The target is the ribonuclease VapC, or possibly one domain of it: MILDTSFLIDLFKNKPEAIIKAQELDKTSQPMRTTTITVFELWQGLEDLQNPIKRNRMEQFLNSQGLLQFDVESAKKAGIIFAQLERRGEIIEEGDCMIAGIALHHNEPLLTRNTKHFKRIKGLKIETY

We start from this 63-residue minibinder: MSFMEFVMQTMRDELEELFKDVSNKEEKKAIVKEYWNENGFDLSDFPEFLQKLEKMFQEILNR

A model of the two together, with the target as the first chain:
């Protein structure tokens, strides 16, 4: 399962829905992974926050998770997704397309709060909380 | 590190920041109570996590 940026932010902010989901996930043996795109998005927010305790805590957590790269095949899928959505007038953020490209390339479900954005992407398995 | 370990460590970090320059035990108890109310949610299906949180809060209050 791939963790979207929204889930990690909500977990870091103690959002009840995210904590309840996290407890369920901790009871499974399912591998959890994040993406280099999510690392980029988290570090933008952590730099704006300028709290070294929170940065160190997030880094420690991310180092304990699996990590998926935005590789060539994921990038091709993301570019196709972006162009198809743009032609339909259904623009989503490039970061979301990149994460979707990774998830499609690995054929793994994506855990996210942003179901409306990702639902536009055919073949993407979505789990919410 | 599990998700719940991450959550607990994050809550500990926040409480320790809130306790900066606070030495009165009753004031600390009020801060923990307010923190719990702001971050409180129904965890009745997860009693083991609630017990771990309560233990962590007692440890912090006794420091």
């Amino acid at each position: 399962m791939i963790l979207d940026t929204s889930f990690l932010i909500d977990l870091f902010k103690n959002k009840p829905e995210a904590i309840i989901k996290a407890q369920e996930l901790d009871k499974t043996s399912q591998p959890m992974r994040t993406t280099t795109i999510t690392v980029f998005e988290l570090w933008q927010g952590l730099e704006d926050l300028q709290n070294p305790i929170k940065r160190n805590r997030m880094e420690q957590f991310l180092n304990s998770q699996g990590l998926l790269q935005f590789d060539v095949e994921s990038a091709k899928k993301a570019g196709i997704i972006f162009a198809q959505l743009e032609r339909r007038g259904e623009i989503i953020e490039e970061g979301d397309c990149m994460i979707a490209g990774i998830a499609l390339h690995h054929n793994e479900p994506l855990l996210t709060r942003n179901t409306k954005h990702f639902k536009r992407i055919k073949g993407l398995k979505i789990e919410t909380y | 590190m599990s998700f719940m370990e991450f959550v607990m460590q994050t809550m500990r970090d926040e409480l320790e920041e809130l306790f900066k320059d606070v030495s009165n035990k009753e004031e600390k108890k009020a801060i923990v109570k307010e923190y719990w109310n702001e971050n409180g949610f129904d965890l009745s299906d997860f009693p083991e996590f609630l017990q771990k949180l309560e233990k962590m809060f007692q440890e912090i209050l006794n420091r």

The site on the target is mostly helical. It has a hydrophobic patch made of F7, L11, F12, I19, A22, L25, M58 and F61, with D26 at one edge and N14, N51, K54 and R57 toward the other. The binder lays its first helix across this patch, while its second helix and the following loop reach the target's N14, P16, I20 and Q23.

Every structure and every shift in binding that we discuss comes from computation, and none has been checked by experiment. All changes are made in the binder, and each trial is compared with the best design so far.

## Trial 1: F3L, E14D, S44M

We begin with three changes. F3, in the first helix, sits in the target's hydrophobic patch. E14 pairs with the target's K54 and hydrogen-bonds to its N14, and the loop residue S44 has no lasting contact.

The calculation favors the combination, so all three are carried forward. The binder's new L3 keeps most of the ring's neighbors, D14 only grazes the target's K54, and M44 reaches its P16. That added nonpolar contact may help, but we cannot divide the credit.

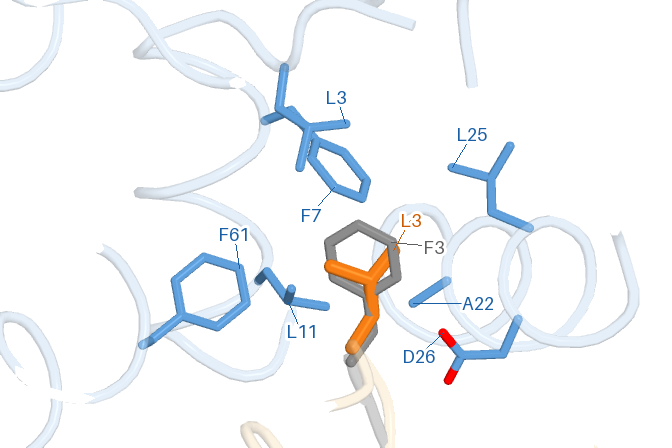
F3L among the target's F7, L11, A22, L25 and F61, with the old side chain gray, the new one orange and target residues blue. Throughout, dashed lines are the polar contacts of just the one model drawn; the text goes by what most predictions agree on, which may be fewer bonds.

## Trial 2: V7I, D13E, E48W

V7 rests against the target's L11 and I19, while D13 lies on its I53 and forms a salt bridge with its R57. E48, in the third helix, just brushes the target's Q23.

Predicted binding is much weaker. I7 and E13 keep their partners and W48 leans on Q23, but the binder's L3 and F6 lose the target's L11, and its M4 loses I19. Perhaps the extra bulk lifts the helix off the patch, though no one change can be blamed.

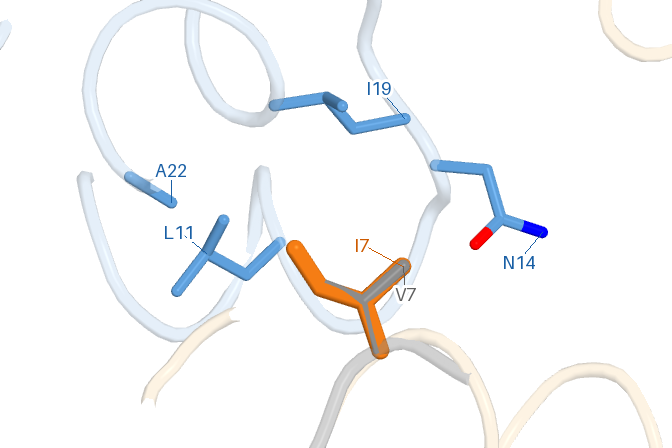
V7I near the target's L11, N14, I19 and A22.

## Trial 3: S2T

S2, just ahead of the first helix, lightly touches the target's D26 and F61. Threonine adds a methyl group.

The calculation has no real preference, and serine stays. T2 only skims D26, so the methyl seems to find little to do.

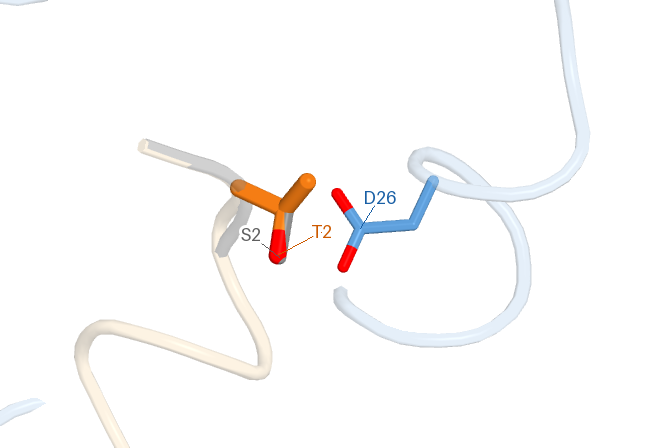
S2T beside the target's D26.

## Trial 4: D13V

Now D13 changes alone, trading the carboxylate that pairs with the target's R57 for a nonpolar branch.

This is disfavored by the calculation. V13 touches the target's I53 and R57 but cannot form the salt bridge, which is the likely cost. The binder's D14 gains a bridge to the target's K54, apparently without making up for it.

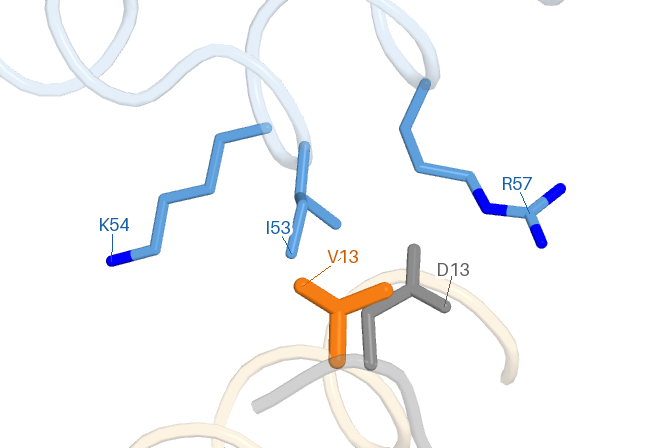
D13V with the target's I53, K54 and R57.

## Trial 5: F6Q, Q9L, F49Y

F6 is nestled among the target's L11, F12, R57, M58 and F61. Q9 hydrogen-bonds to that same R57, and F49, in the third helix, touches the target's I19.

Together they weaken predicted binding. L9 and Y49 keep their neighbors, without the hydrogen bond at position 9. Q6 holds on to F61 alone and bonds to the target's S64, while the binder's M1 loses its contacts. Taking a ring out of a hydrophobic patch is a plausible cause, though it is not tested separately.

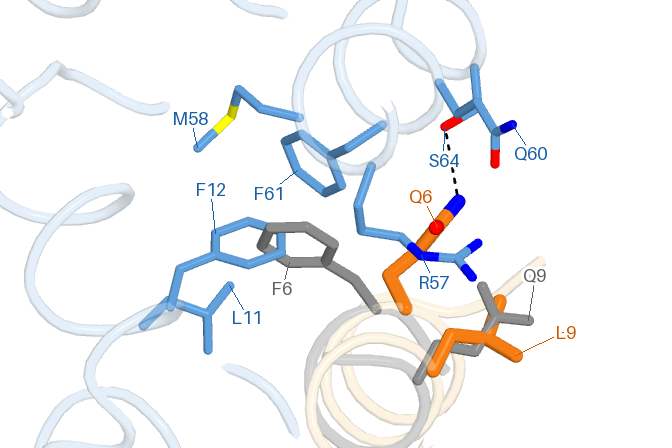
F6Q and Q9L facing the target's L11, F12, R57, M58 and F61.

## Trial 6: Q9D

Here Q9, with its hydrogen bond to the target's R57, becomes an acid.

Predicted binding is about the same, so we keep glutamine. D9 does make a salt bridge with R57. That arginine already pairs with the binder's D13, and a second acid may add little.

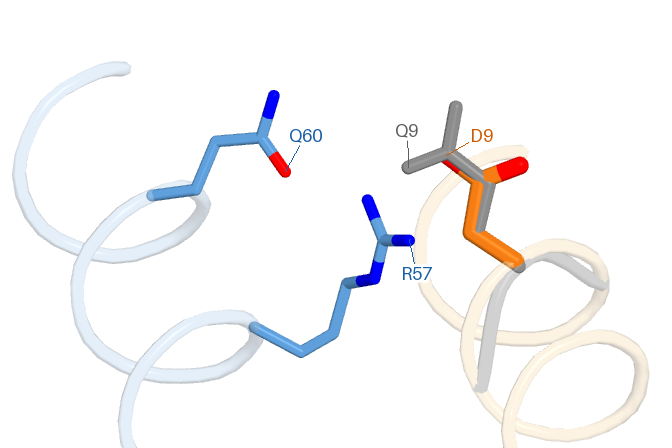
Q9D next to the target's R57 and Q60.

## Trial 7: F46D

F46, in the loop after the second helix, lies against the target's I19, I20 and Q23. Aspartate is smaller and charged.

Predicted binding is stronger, and D46 joins the best design so far. It hardly touches Q23, but the binder's M44 now reaches I19 and its F49 reaches Q23. Removing the ring may let these neighbors settle closer, so a residue with several contacts is not necessarily the best one for its position.

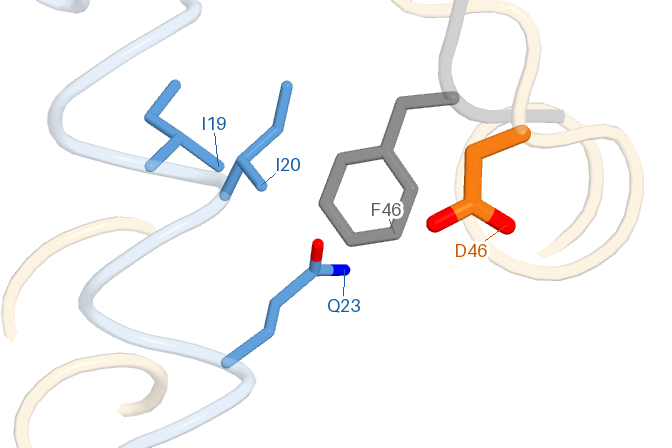
F46D with the target's I19, I20 and Q23.

## Trial 8: M1Q, D14Q, M44A

The binder's M1 lies on the target's Q60 and F61. In the current model, D14 pairs with the target's K54, and M44 covers its P16 and I19.

The calculation strongly disfavors this set. Q1 keeps only a backbone hydrogen bond to the target's Q65, Q14 swaps the salt bridge for a hydrogen bond to its N14, and A44 scarcely reaches its I20. Losing two nonpolar contact points and a charge pair at once probably adds up.

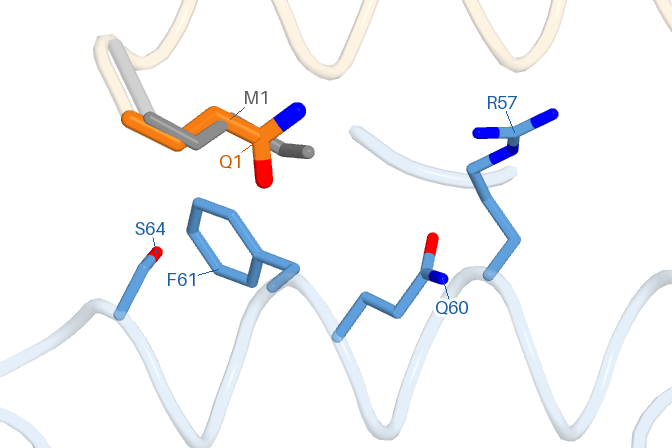
M1Q near the target's Q60, F61 and S64.

## Trial 9: F41L

F41, in the loop, rests on the target's N14. Leucine is also hydrophobic, but smaller.

The result is weaker predicted binding. L41 makes no persistent contact, and the binder's F49 slips off the target's Q23. The ring may be needed both to reach the target and to support the loop.

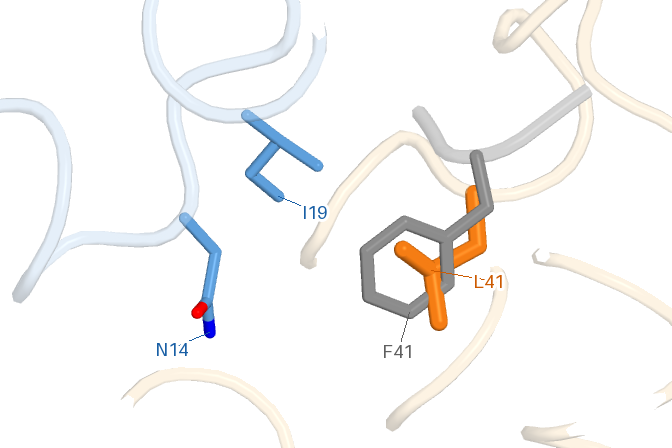
F41L with the target's N14 and I19.

## Trial 10: S2T

We return to S2T, now with D46 in place. The serine still just grazes the target's D26 and F61.

Predicted binding is essentially unchanged, and the change is not kept. T2 makes the same glancing contacts, which suggests a position at the margin of the interface.

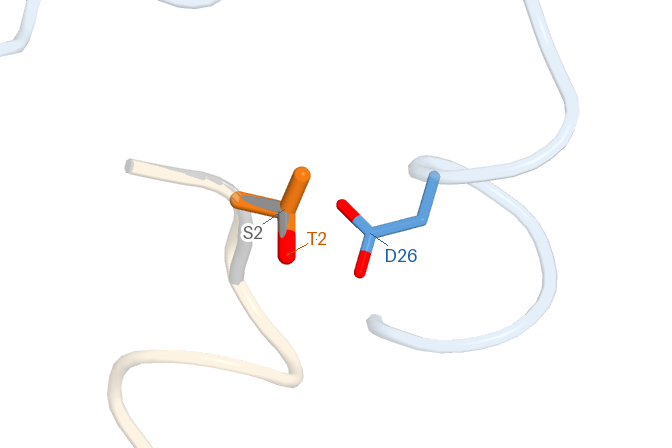
S2T alongside the target's D26.

## Trial 11: Y35R

Y35, on the second helix, hydrogen-bonds to the target's N14. Arginine offers a flexible, positively charged donor instead.

The calculation disfavors it. R35 finds no stable partner on the target, and the binder's N39 also lets go of N14, although its T10 gains a hydrogen bond there. The tyrosine seems to organize the contacts around this asparagine.

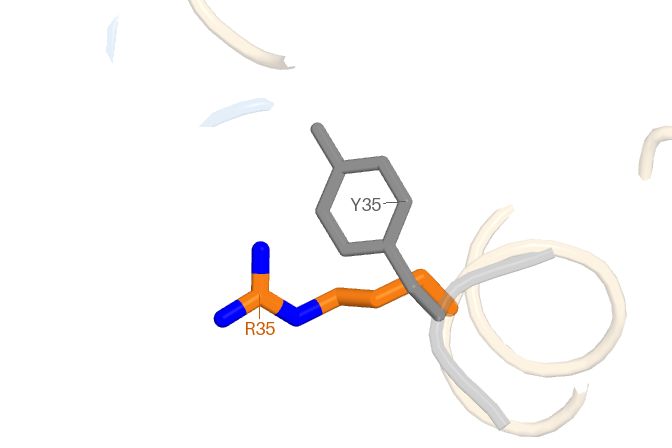
Y35R, with the old binder laid onto the new pose and no target residue close enough to draw.

## Trial 12: F49Q

F49 now lies against the target's I19 and Q23. Glutamine replaces its ring with a polar amide.

Predicted binding becomes far weaker. Q49 leaves I19 and only brushes Q23, while the binder's M44 loses the target's P16 and its E17 loses a hydrogen bond to the target's N51. Effects this widespread suggest that the ring helps position the binder as well as covering I19.

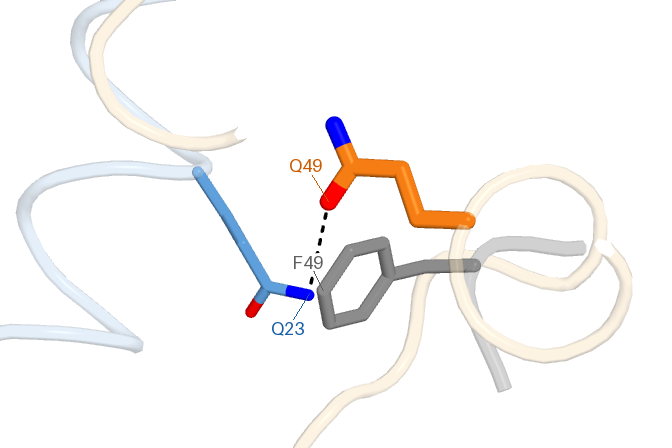
F49Q by the target's Q23, with the old binder laid onto the new pose.

## Trial 13: M1F, E17G, Y35R

The binder's M1 touches the target's Q60 and F61, while E17 and Y35 hydrogen-bond to the target's N51 and N14, respectively.

This trio is disfavored by the calculation. F1 keeps methionine's contacts and adds the target's S64, but G17 and R35 both lose touch with the target. Since Y35R is disfavored alone, it could account for the result, and we learn little about the other two.

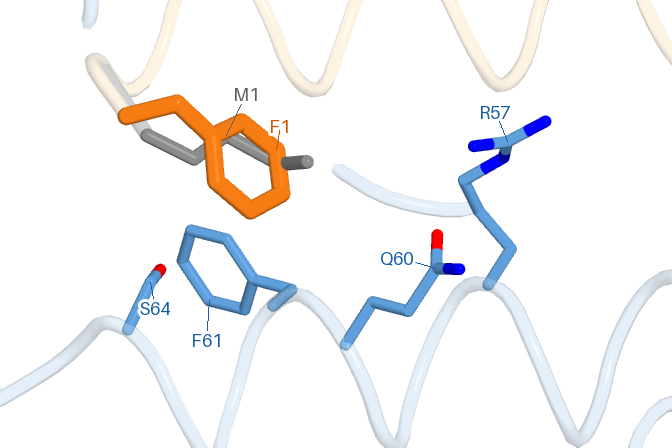
M1F against the target's Q60, F61 and S64.

## Trial 14: Y35D

Y35, the hydrogen-bond partner of the target's N14, is now replaced by a short acid.

Predicted binding comes out weaker. D35 has no lasting contact, and the binder's N39 again loses N14. With both charges disfavored, the likely issue is losing the tyrosine's reach and shape.

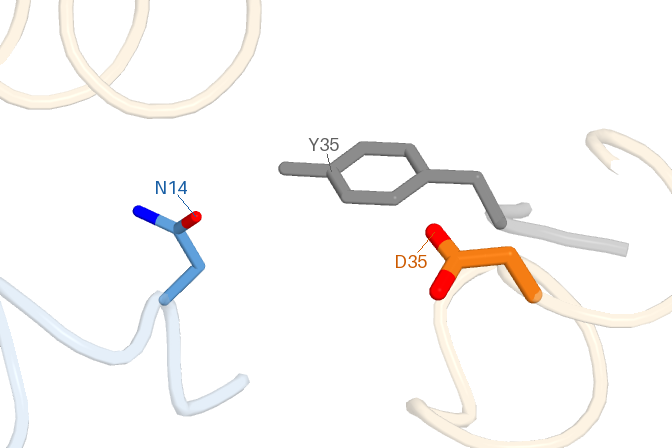
Y35D and the target's N14.

## Trial 15: V7M, Q9Y, T10D

These three lie along the first helix. V7 touches the target's L11 and I19, Q9 its R57, and T10 its F12 and R57.

The calculation disfavors the group. M7 and Y9 keep their neighbors, and D10 gains a salt bridge with the target's K54, but the binder's M4 loses I19 and its Y35 loses N14. As in trial 2, a larger residue at position 7 comes with M4 leaving I19. That hints at crowding, although placing a charge against F12 could also be costly.

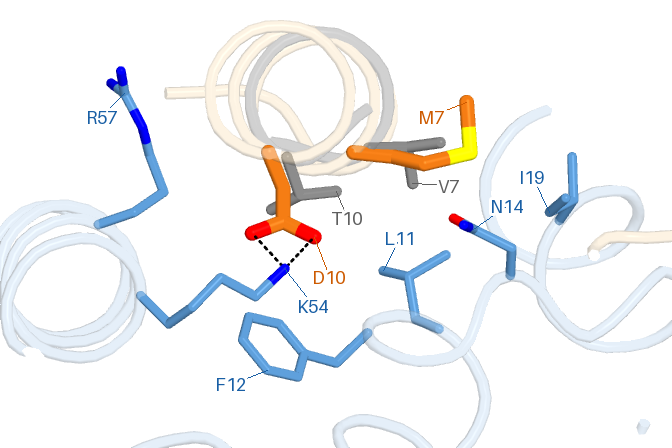
V7M and T10D near the target's L11, F12, I19 and K54.

## Trial 16: E34Q

E34, on the second helix, has no regular contact with the target. Glutamine removes its charge.

Predicted binding hardly moves, and glutamate stays. Q34 makes no contact either, so this charge seems to matter little.

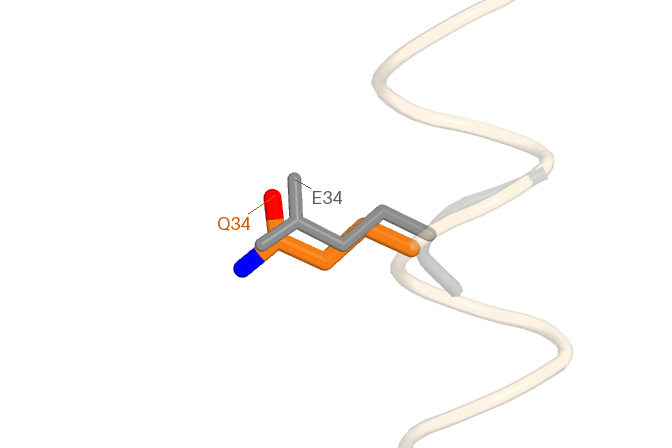
E34Q, with no target residue near enough to be drawn.

## Trial 17: M1Q, L3T, Q9W

The binder's M1 lies on the target's Q60 and F61, and its Q9 on R57. The binder's L3 sits among the target's F7, L11, A22, L25, D26 and F61.

Here predicted binding is much weaker. Q1 loses its side-chain contacts, and W9 stays on R57. T3 adds hydrogen bonds to D26 and the backbone of A22, but no longer reaches F7 or L25. Those bonds probably do not repay the lost hydrophobic contact, though the three effects are entangled.

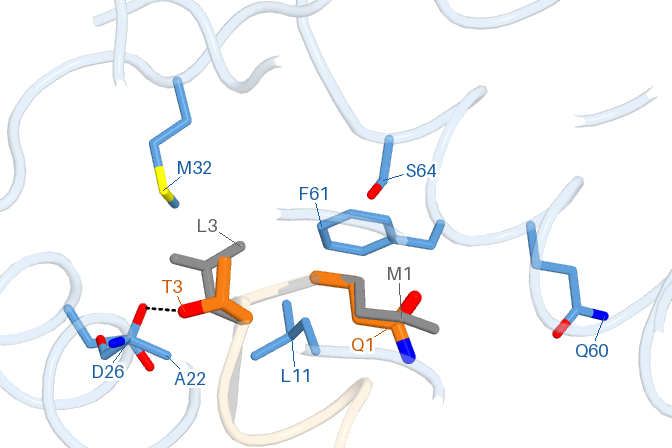
L3T and M1Q with the target's L11, A22, D26, Q60 and F61.

## Trial 18: M44R

M44 covers the target's P16 and I19. Arginine is also long, but ends in a charge.

The change is disfavored by the calculation. R44 merely skims the target's I19, I20 and Q23. This surface appears to suit a long nonpolar side chain, which also fits the loss of contact with alanine in trial 8.

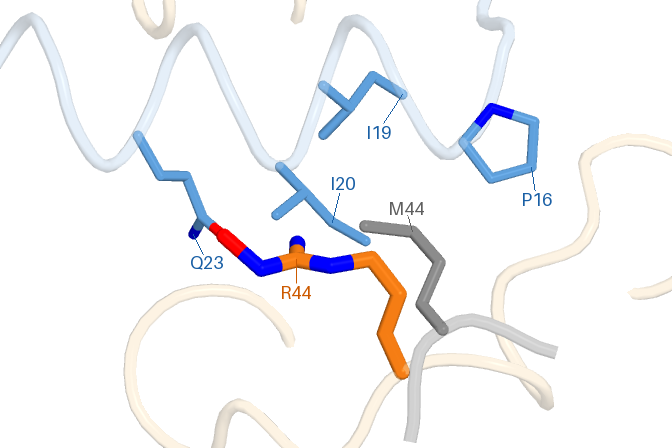
M44R near the target's P16, I19, I20 and Q23.

## Trial 19: L43K

L43 is a loop residue with no sustained contact with the target. It becomes a lysine.

The calculation favors this change, and we keep it. K43 makes no contact either, but the binder's F41 gains the target's I19 and its M44 gains I20, while its F49 leaves Q23. The loop may settle differently, though the contacts give no direct explanation.

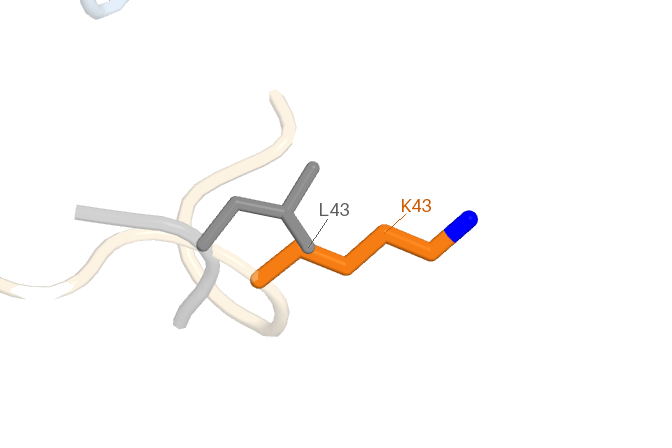
L43K, with no target residue close enough to show.

## What this target wants

The best design overall carries F3L, E14D, L43K, S44M and F46D. Its predicted binding is much stronger than that of the starting design, and its interface is modelled with confidence.

Here is its sequence: MSLMEFVMQTMRDDLEELFKDVSNKEEKKAIVKEYWNENGFDKMDDPEFLQKLEKMFQEILNR

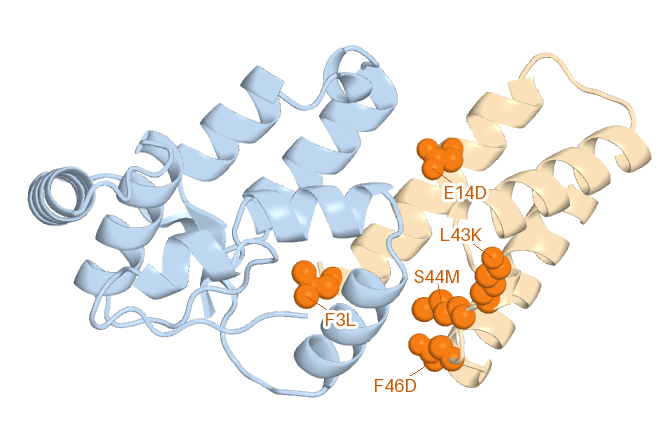
The final complex, with the target pale blue, the binder pale orange and the side chains that differ from the start as orange spheres.

The predictions favor a first helix that covers the target's hydrophobic patch with nonpolar side chains, here the binder's M1, L3, M4, F6 and V7. Polar replacements at 1, 3 and 6 and larger ones at 7 appear only in disfavored combinations, so those warnings are tentative.

Toward the polar edge, the predictions favor aspartate at binder position 13 to pair with the target's R57, and tyrosine at 35 to hold its N14 together with the binder's N39. Around the target's N14, P16, I19 and I20, they favor phenylalanine at binder positions 41 and 49 and methionine at 44, with a small acid at 46 and lysine at 43. The binder also tolerates threonine at 2, aspartate at 9 and glutamine at 34, without a predicted gain.

The clearest things to avoid in the binder are giving up the ring at 49, 41 or 35, putting arginine at 44, and removing the charge at 13. A new salt bridge or hydrogen bond is no guarantee of stronger predicted binding, so we should always ask what its neighbors lose.